Reshaping a minibinder against a Natronomonas response regulator

A phenylalanine on a helix, with a methionine and a histidine close by and acidic loops to either side, marks the site considered here. The target is a receiver box response regulator from Natronomonas, and the binder is a helical minibinder of 69 residues.

Target sequence: MSGPAVLLVEDSGFMASHVSGTLEAAHGMDVRVAETAAEARQRLRDNDIDCLVVNTQLPDENGVEFVRSIQQSADLPSMPSLLFTGEFLEDVAAEAFDAGVVDVVSKEHHAGDSMVVFANRIKVAIDAFEQRLE

Starting binder: HIFDHYIRLLRAAKDERDVEEAFRFIARMIDRKARENPDKRDLYAEARKKAEEVYRERMEEARRERAAQ

Folding the sequences together gives this model.
């Protein structure tokens, strides 16, 4: 198998294709897409996921509240979660970190051409999470 | 090459909302790159004009697709 398994929770077809395509082709990640929080919960039950990347606004649920609920669930495996947002980071960061999000990634600055910073933040989140379990 | 990638994704956008989100993202990225690279402003102006043209075409198509079912 190749790189980390990432679940991208994103309802925009454009953004999902752009992010998954680039992370896979340029950074060797295995990216799965869920378009809703409900679909994301199902994917988390059915698959081994190393890192969750969640859009702030989903059609069925706020992405921060989705992460909060996942962090509190006894039925789902534990994993690092990053918030993926088009909003000002200052406006969302405190609430996201309180919910258990480990990093906040900007669509404008980090989902650009190569996504080197985005990919590195995913890898760092996974590494840090694994160290905390020890 | 990178603008061709974004144009392809914009053309592939699935509905009116996705087209709007795609264009907003692409336009913001072009505007940021233009600010960061003043010596290439004409290049980014051409890219923005192309993205606007494709946006209008794709949005009209998406509206027709919604009206048809």
């Amino acid at each position: 198998m190749s790189g980390p398994a990432v679940l991208l929770v994103e309802d925009s077809g454009f953004m999902a294709s752009h992010v998954s395509g680039t992370l896979e082709a340029a950074h060797g990640m295995d990216v799965r897409v869920a378009e809703t929080a409900a679909e994301a919960r199902q994917r988390l039950r059915d698959n081994d996921i190393d890192c969750l990347v969640v859009n702030t606004q989903l059609p069925d649920e706020n992405g921060v509240e989705f992460v909060r609920s996942i962090q509190q669930s006894a039925d789902l495996p534990s994993m690092p979660s990053l918030l993926f947002t088009g909003e000002f980071l200052e406006d969302v960061a405190a609430e996201a970190f309180d919910a258990g999000v480990v990093d906040v990634v900007s669509k404008e600055h980090h989902a650009g051409d190569s996504m080197v910073v985005f990919a590195n933040r995913i890898k760092v989140a996974i590494d840090a999470f694994e160290q905390r379990l020890e | 090459h990178i603008f061709d990638h974004y144009i392809r994704l914009l053309r592939a956008a699935k509905d009116e909302r996705d087209v709007e989100e795609a264009f907003r993202f692409i336009a913001r990225m072009i505007d940021r790159k233009a600010r960061e690279n003043p010596d290439k402003r004409d290049l980014y102006a051409e890219a923005r004009k192309k993205a606007e043209e494709v946006y209008r075409e794709r949005m009209e198509e998406a509206r027709r697709e919604r009206a048809a079912q």

No experiment stands behind what follows, since structures and binding outcomes alike are computed predictions.

That phenylalanine is the target's F14. In the starting model, it meets L9 from the binder's first helix and D18, A22, F25 and I26 from its second. The target's H18 meets binder residues H5, Y6, L9 and F25, while the binder's K14, R17 and K33 form salt bridges with the target's E35, D11 and D113, respectively. Each mutant is built on the best design so far, the incumbent, and compared with it.

For Y6S/R17K/F25K, the predicted outcome is a loss of affinity. In the incumbent, Y6 lies against the target's H18 and hydrogen-bonds to its D113, R17 pairs with its D11, and F25 covers its F14, M15 and H18. The mutant cannot be placed reliably on the target. Trading two aromatic rings for polar side chains probably removes useful packing, but no single change can be blamed.

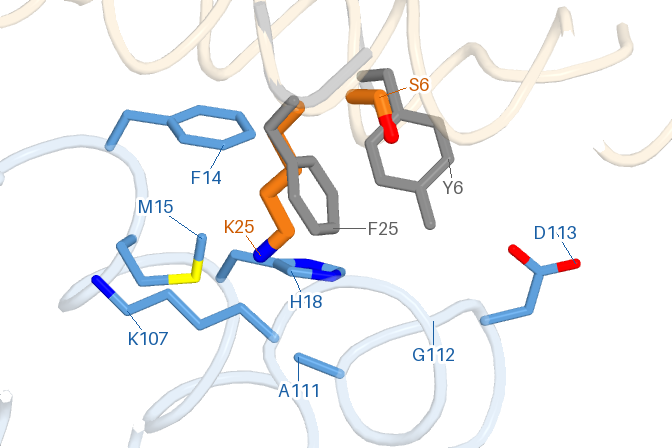
F25K and Y6S, laid onto the earlier design's pose near target F14, M15, H18 and D113, with old side chains gray, new ones orange and target residues blue. In every panel, a dashed line is a polar contact in that particular model; a bond that most other predictions lack is treated as absent in the text.

The I2L mutant brings no predicted gain and no loss. Either side chain rests against the target's D113 from the first helix, so moving the branch point seems to matter little. The incumbent keeps I2.

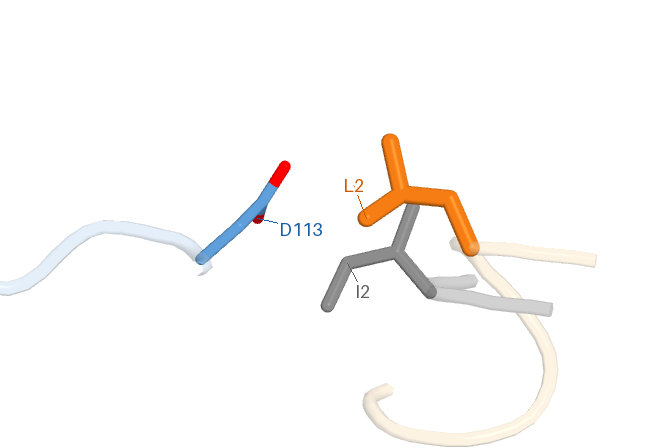
I2L beside target D113.

It seems from the prediction that L9Q binds less strongly than the incumbent. The binder's L9 sits against the rings of the target's F14 and H18, and with glutamine no dependable pose emerges. A polar amide is probably a poor substitute for hydrocarbon against those rings.

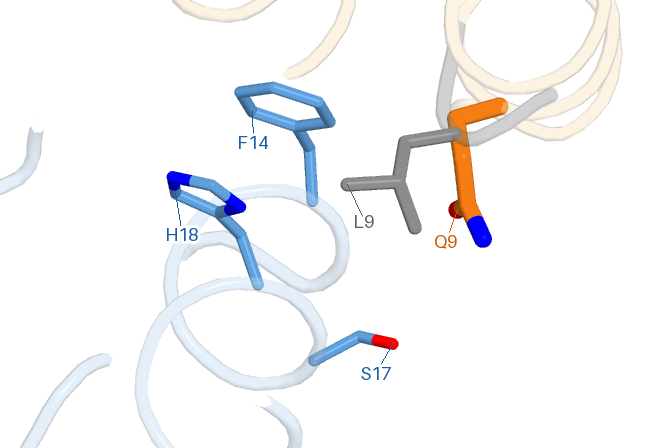
L9Q with target F14, S17 and H18.

Should Y6F be adopted, the target is expected to be held about as tightly as before. Removing the hydroxyl ends the hydrogen bond to the target's D113, while the ring keeps its contact with H18 and now reaches F14. Elsewhere, the binder's K14 loses its salt bridge to the target's E35. These polar contacts are apparently dispensable or offset by the new packing. The starting design remains the incumbent.

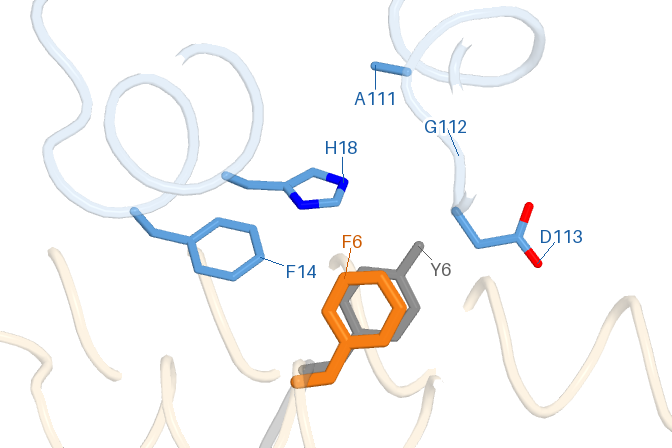
Y6F with target F14, H18 and D113.

In the Y6L mutant, predicted recognition of the target is better, and it becomes the incumbent. Leucine also gives up the bond to the target's D113 and lies against F14 and H18. The binder's L9 gains contact with the target's S17, although H5 loses its hydrogen bond to the target's H18 and D18 stops packing against the target's G13 and F14. Since phenylalanine reaches the same partners without a gain, leucine's smaller size or different shape may let the helix settle more comfortably.

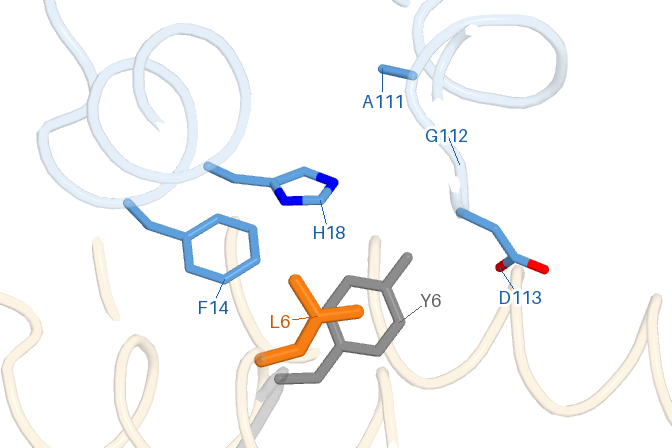
Y6L with target F14, H18 and D113.

Carrying R32M, the binder is predicted to bind worse than the incumbent. R32, on the second helix, only grazes the target's E108 and H109. Methionine packs against both, and the binder's F25 and R28 gain contacts with the target's K107 and E108, respectively. Losing a positive charge near E108 may cost something in this design. Added contacts alone do not guarantee improvement, and R32 stays.

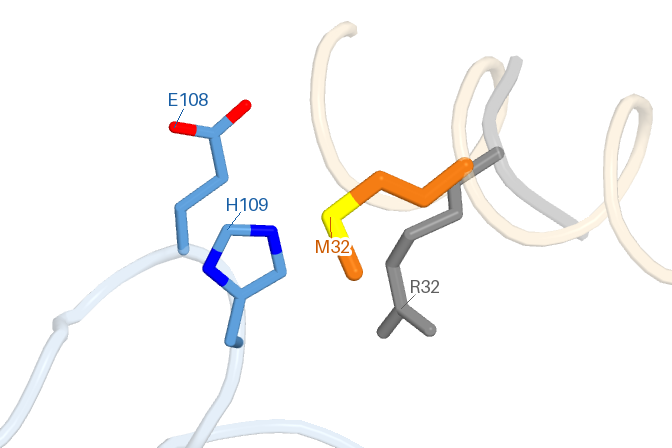
R32M beside target E108 and H109.

For A12K, the predicted outcome is a gain of affinity, and the change is carried forward with Y6L. Neither alanine nor lysine at this first-helix position keeps a contact with the target, so the contacts do not explain the gain.

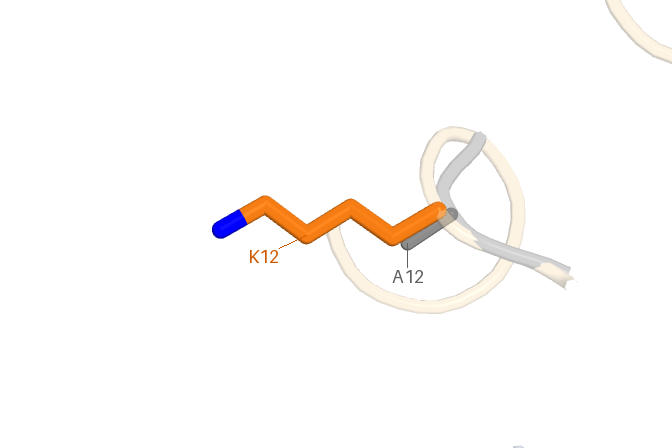
A12K, with no target residue near enough to be drawn.

The L9N/D18E/I26L mutant is one to drop, with far worse predicted binding. In the incumbent, L9 touches the target's F14, S17 and H18, and I26 touches F14. The binder's D18 hydrogen-bonds to the target's S12 and the backbone of G13 and F14. The mutant has no trustworthy pose. Asparagine makes a nonpolar contact polar, glutamate may overshoot the hydrogen bonds, and leucine alters the packing shape, but their effects cannot be separated.

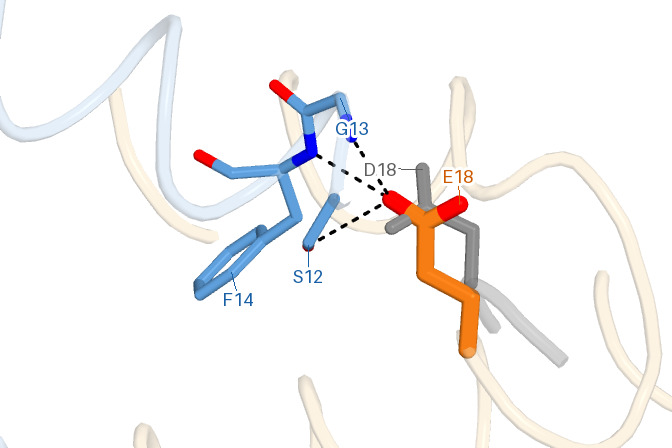
D18E with target S12, G13 and F14.

It seems from the modelling that F25P/M29F/R32S binds far less strongly than the incumbent. Before these second-helix changes, F25 covers the target's F14, M15, H18 and A111, M29 rests on its G112, and R32 hydrogen-bonds to its E108 backbone. Afterwards, the binder's placement is uncertain. Proline is a natural suspect because it both removes the ring and tends to break helices, though it is not tested alone.

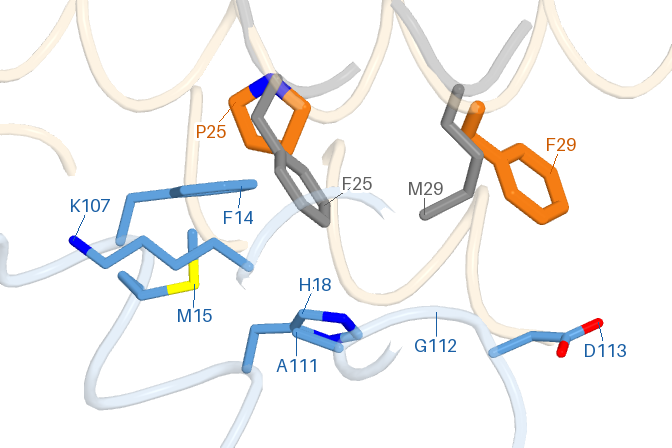
F25P and M29F, laid onto the earlier design's pose near target F14, M15, H18, A111 and G112.

Should E21R/F25W/I26R be adopted, the target is expected to be held far more weakly. The binder's E21 only skims the target's S12, whereas F25 and I26 both press against its F14. No reliable complex is obtained for the mutant. Tryptophan may be too bulky, and arginine at 26 would bring charge to a nonpolar contact, but the charge reversal at 21 could contribute too.

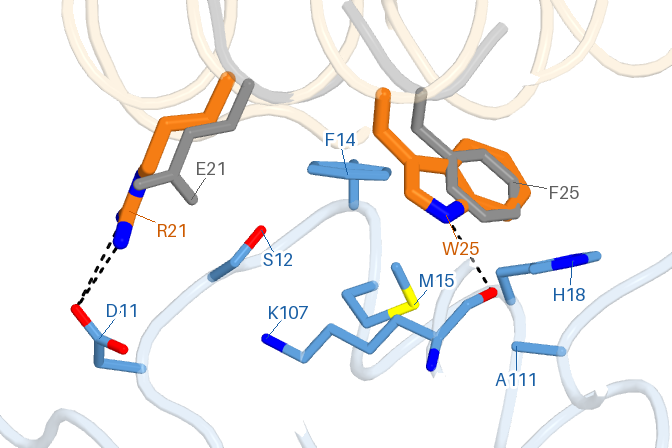
F25W and E21R with target S12, F14, M15, H18 and K107.

In the I26T mutant, predicted recognition of the target is poorer. Isoleucine packs against the target's F14, which the shorter, more polar threonine hardly reaches. The binder's I2 and D18 gain packing with the target's G112 and G13, respectively, and H5 regains its hydrogen bond to the target's H18. These apparently fail to compensate for less nonpolar cover on F14, and I26 stays.

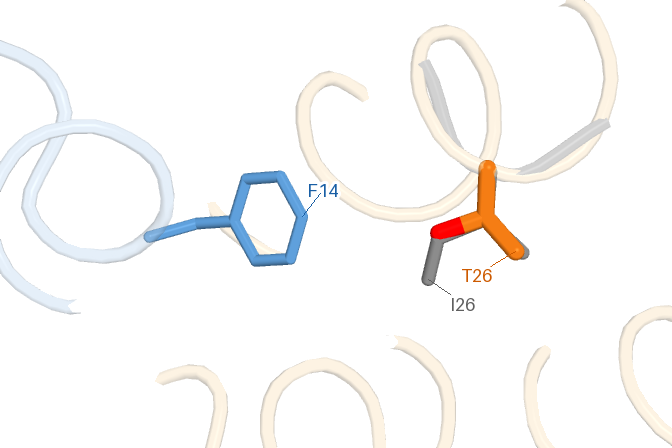
I26T beside target F14.

Carrying D18H, the binder is predicted to bind far worse than the incumbent. The aspartate, early in the second helix, hydrogen-bonds to the target's S12 and the backbone of G13 and F14, and the histidine mutant yields no convincing pose. A small carboxylate suits the start of a target helix, where backbone NH groups lack partners. A bulkier, mostly neutral ring probably cannot reproduce that arrangement.

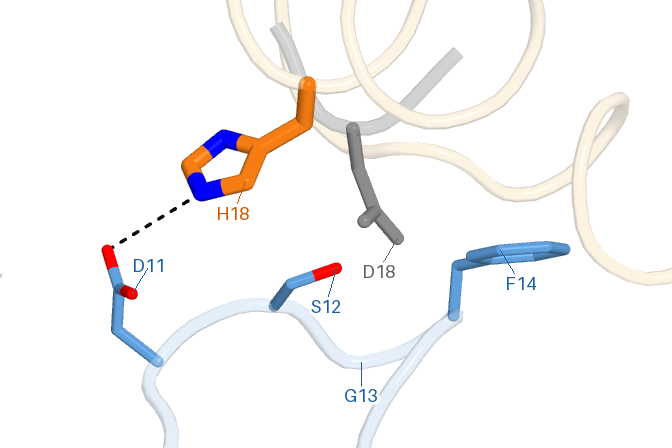
The binder's D18H with target S12, G13 and F14.

For M29Q, the computed outcome is a gain of affinity, making this mutant the incumbent. Methionine lies against the target's G112, whereas glutamine hydrogen-bonds to the backbone of the target's E108. With similar reach and a polar tip, glutamine appears better suited to this accessible backbone. Compare L9Q, where the same side chain is offered to aromatic rings and fares worse.

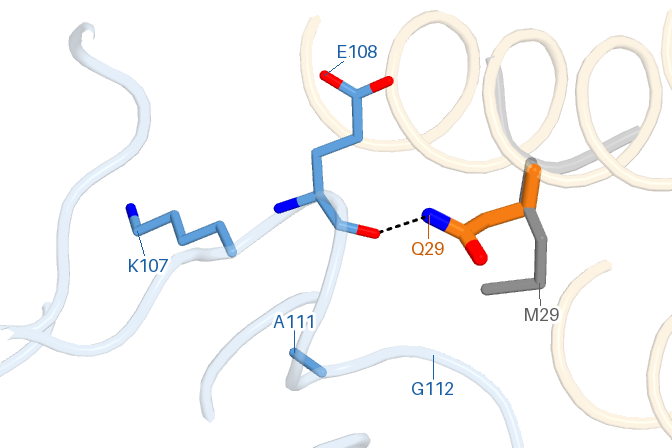
M29Q with target K107, E108, A111 and G112.

The R28K mutant shows neither gain nor loss in predicted binding. Arginine at this second-helix position has no lasting target contact, and lysine merely brushes the target's E108. The charge is preserved at the margin of the interface, which may be why little happens. R28 stays.

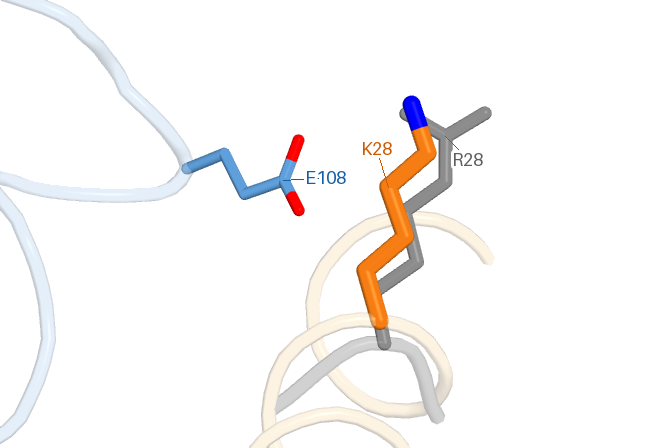
R28K beside target E108.

It seems from the prediction that I2F/L10M/E60A binds more strongly than the incumbent, and all three changes are carried forward. By now I2 has no steady hold on the target, but phenylalanine reaches the target's H18, G112 and D113. Binder position 10 only grazes the target's F14 with either side chain, and position 60, on the third helix, has no stable contact before or after. The new ring is a plausible contributor, but this mutant does not isolate it.

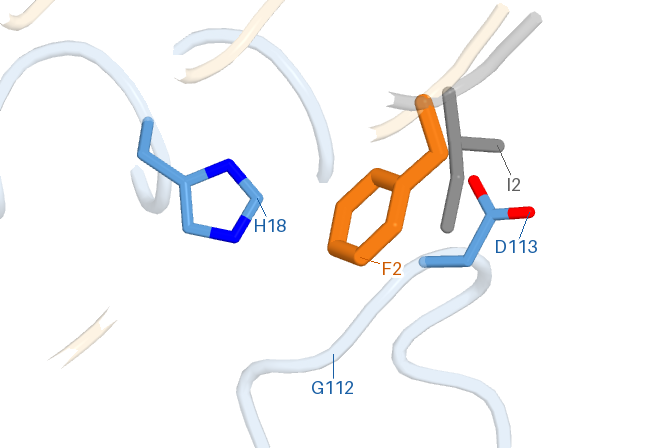
I2F with target H18, G112 and D113.

Should R28K/R32M/E53R be adopted, the target is expected to be held about equally tightly, so the incumbent stands. K28 packs against the target's E108, which R28 only skims. Position 32 stays in faint contact with the target's E108 and H109, and position 53, on the third helix, makes no persistent contact. The earlier penalty of R32M is not apparent here, perhaps because of its companions or the altered incumbent.

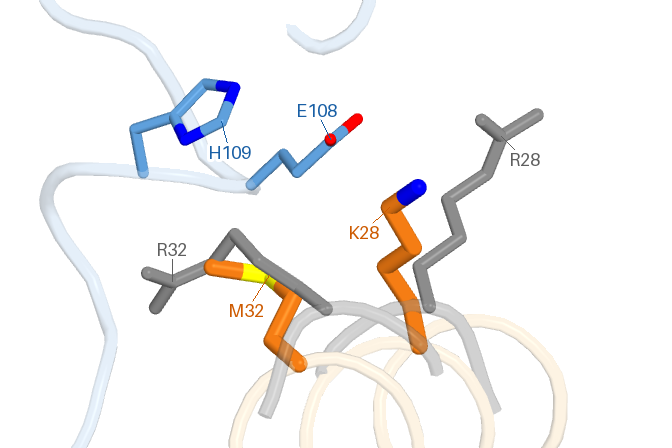
R32M and R28K beside target E108 and H109.

In the M10L mutant, predicted recognition of the target is intact but no better, and M10 stays. Both side chains scarcely reach the target's F14, though the binder's H5 recovers its hydrogen bond to the target's H18. This reversal suggests that L10M is not needed for the earlier gain, leaving I2F, E60A or both as the likely source.

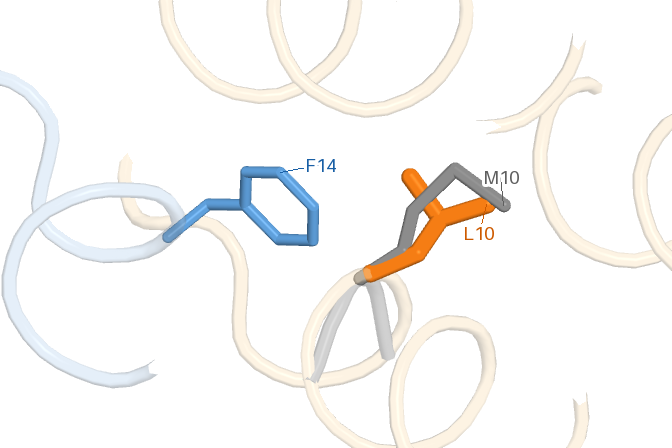
M10L beside target F14.

The best design overall carries I2F/Y6L/L10M/A12K/M29Q/E60A. It is predicted to bind far better than the starting design, and its interface is modelled with confidence.

Final binder: HFFDHLIRLMRKAKDERDVEEAFRFIARQIDRKARENPDKRDLYAEARKKAEEVYRERMAEARRERAAQ

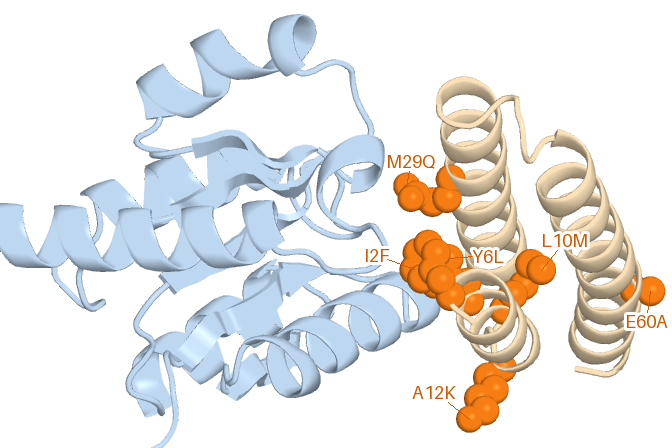
The whole final complex, with the target pale blue, the binder pale orange and side chains that differ from the start as orange spheres.

The predictions favor a binder that surrounds the target's F14 and H18 with well-fitted nonpolar side chains: leucine at 6 and 9, isoleucine at 26, and the untested alanine at 22. Phenylalanines at 2 and 25 complete that surface, although their support comes from contacts and combined changes. Beside it, the predictions favor polar groups that meet target backbone, namely aspartate at 18 for G13 and F14, and glutamine at 29 for E108. Lysine at 12 is favored for no visible reason. The binder's K14 and E21 form salt bridges with the target's E35 and K107 in the final model, but neither is tested alone.

The changes to avoid, by these predictions, are polar side chains at binder positions 9 and 26, histidine in place of D18, and combinations that replace F25 or lengthen D18. Extra packing from positions 28 and 32 brings no predicted benefit.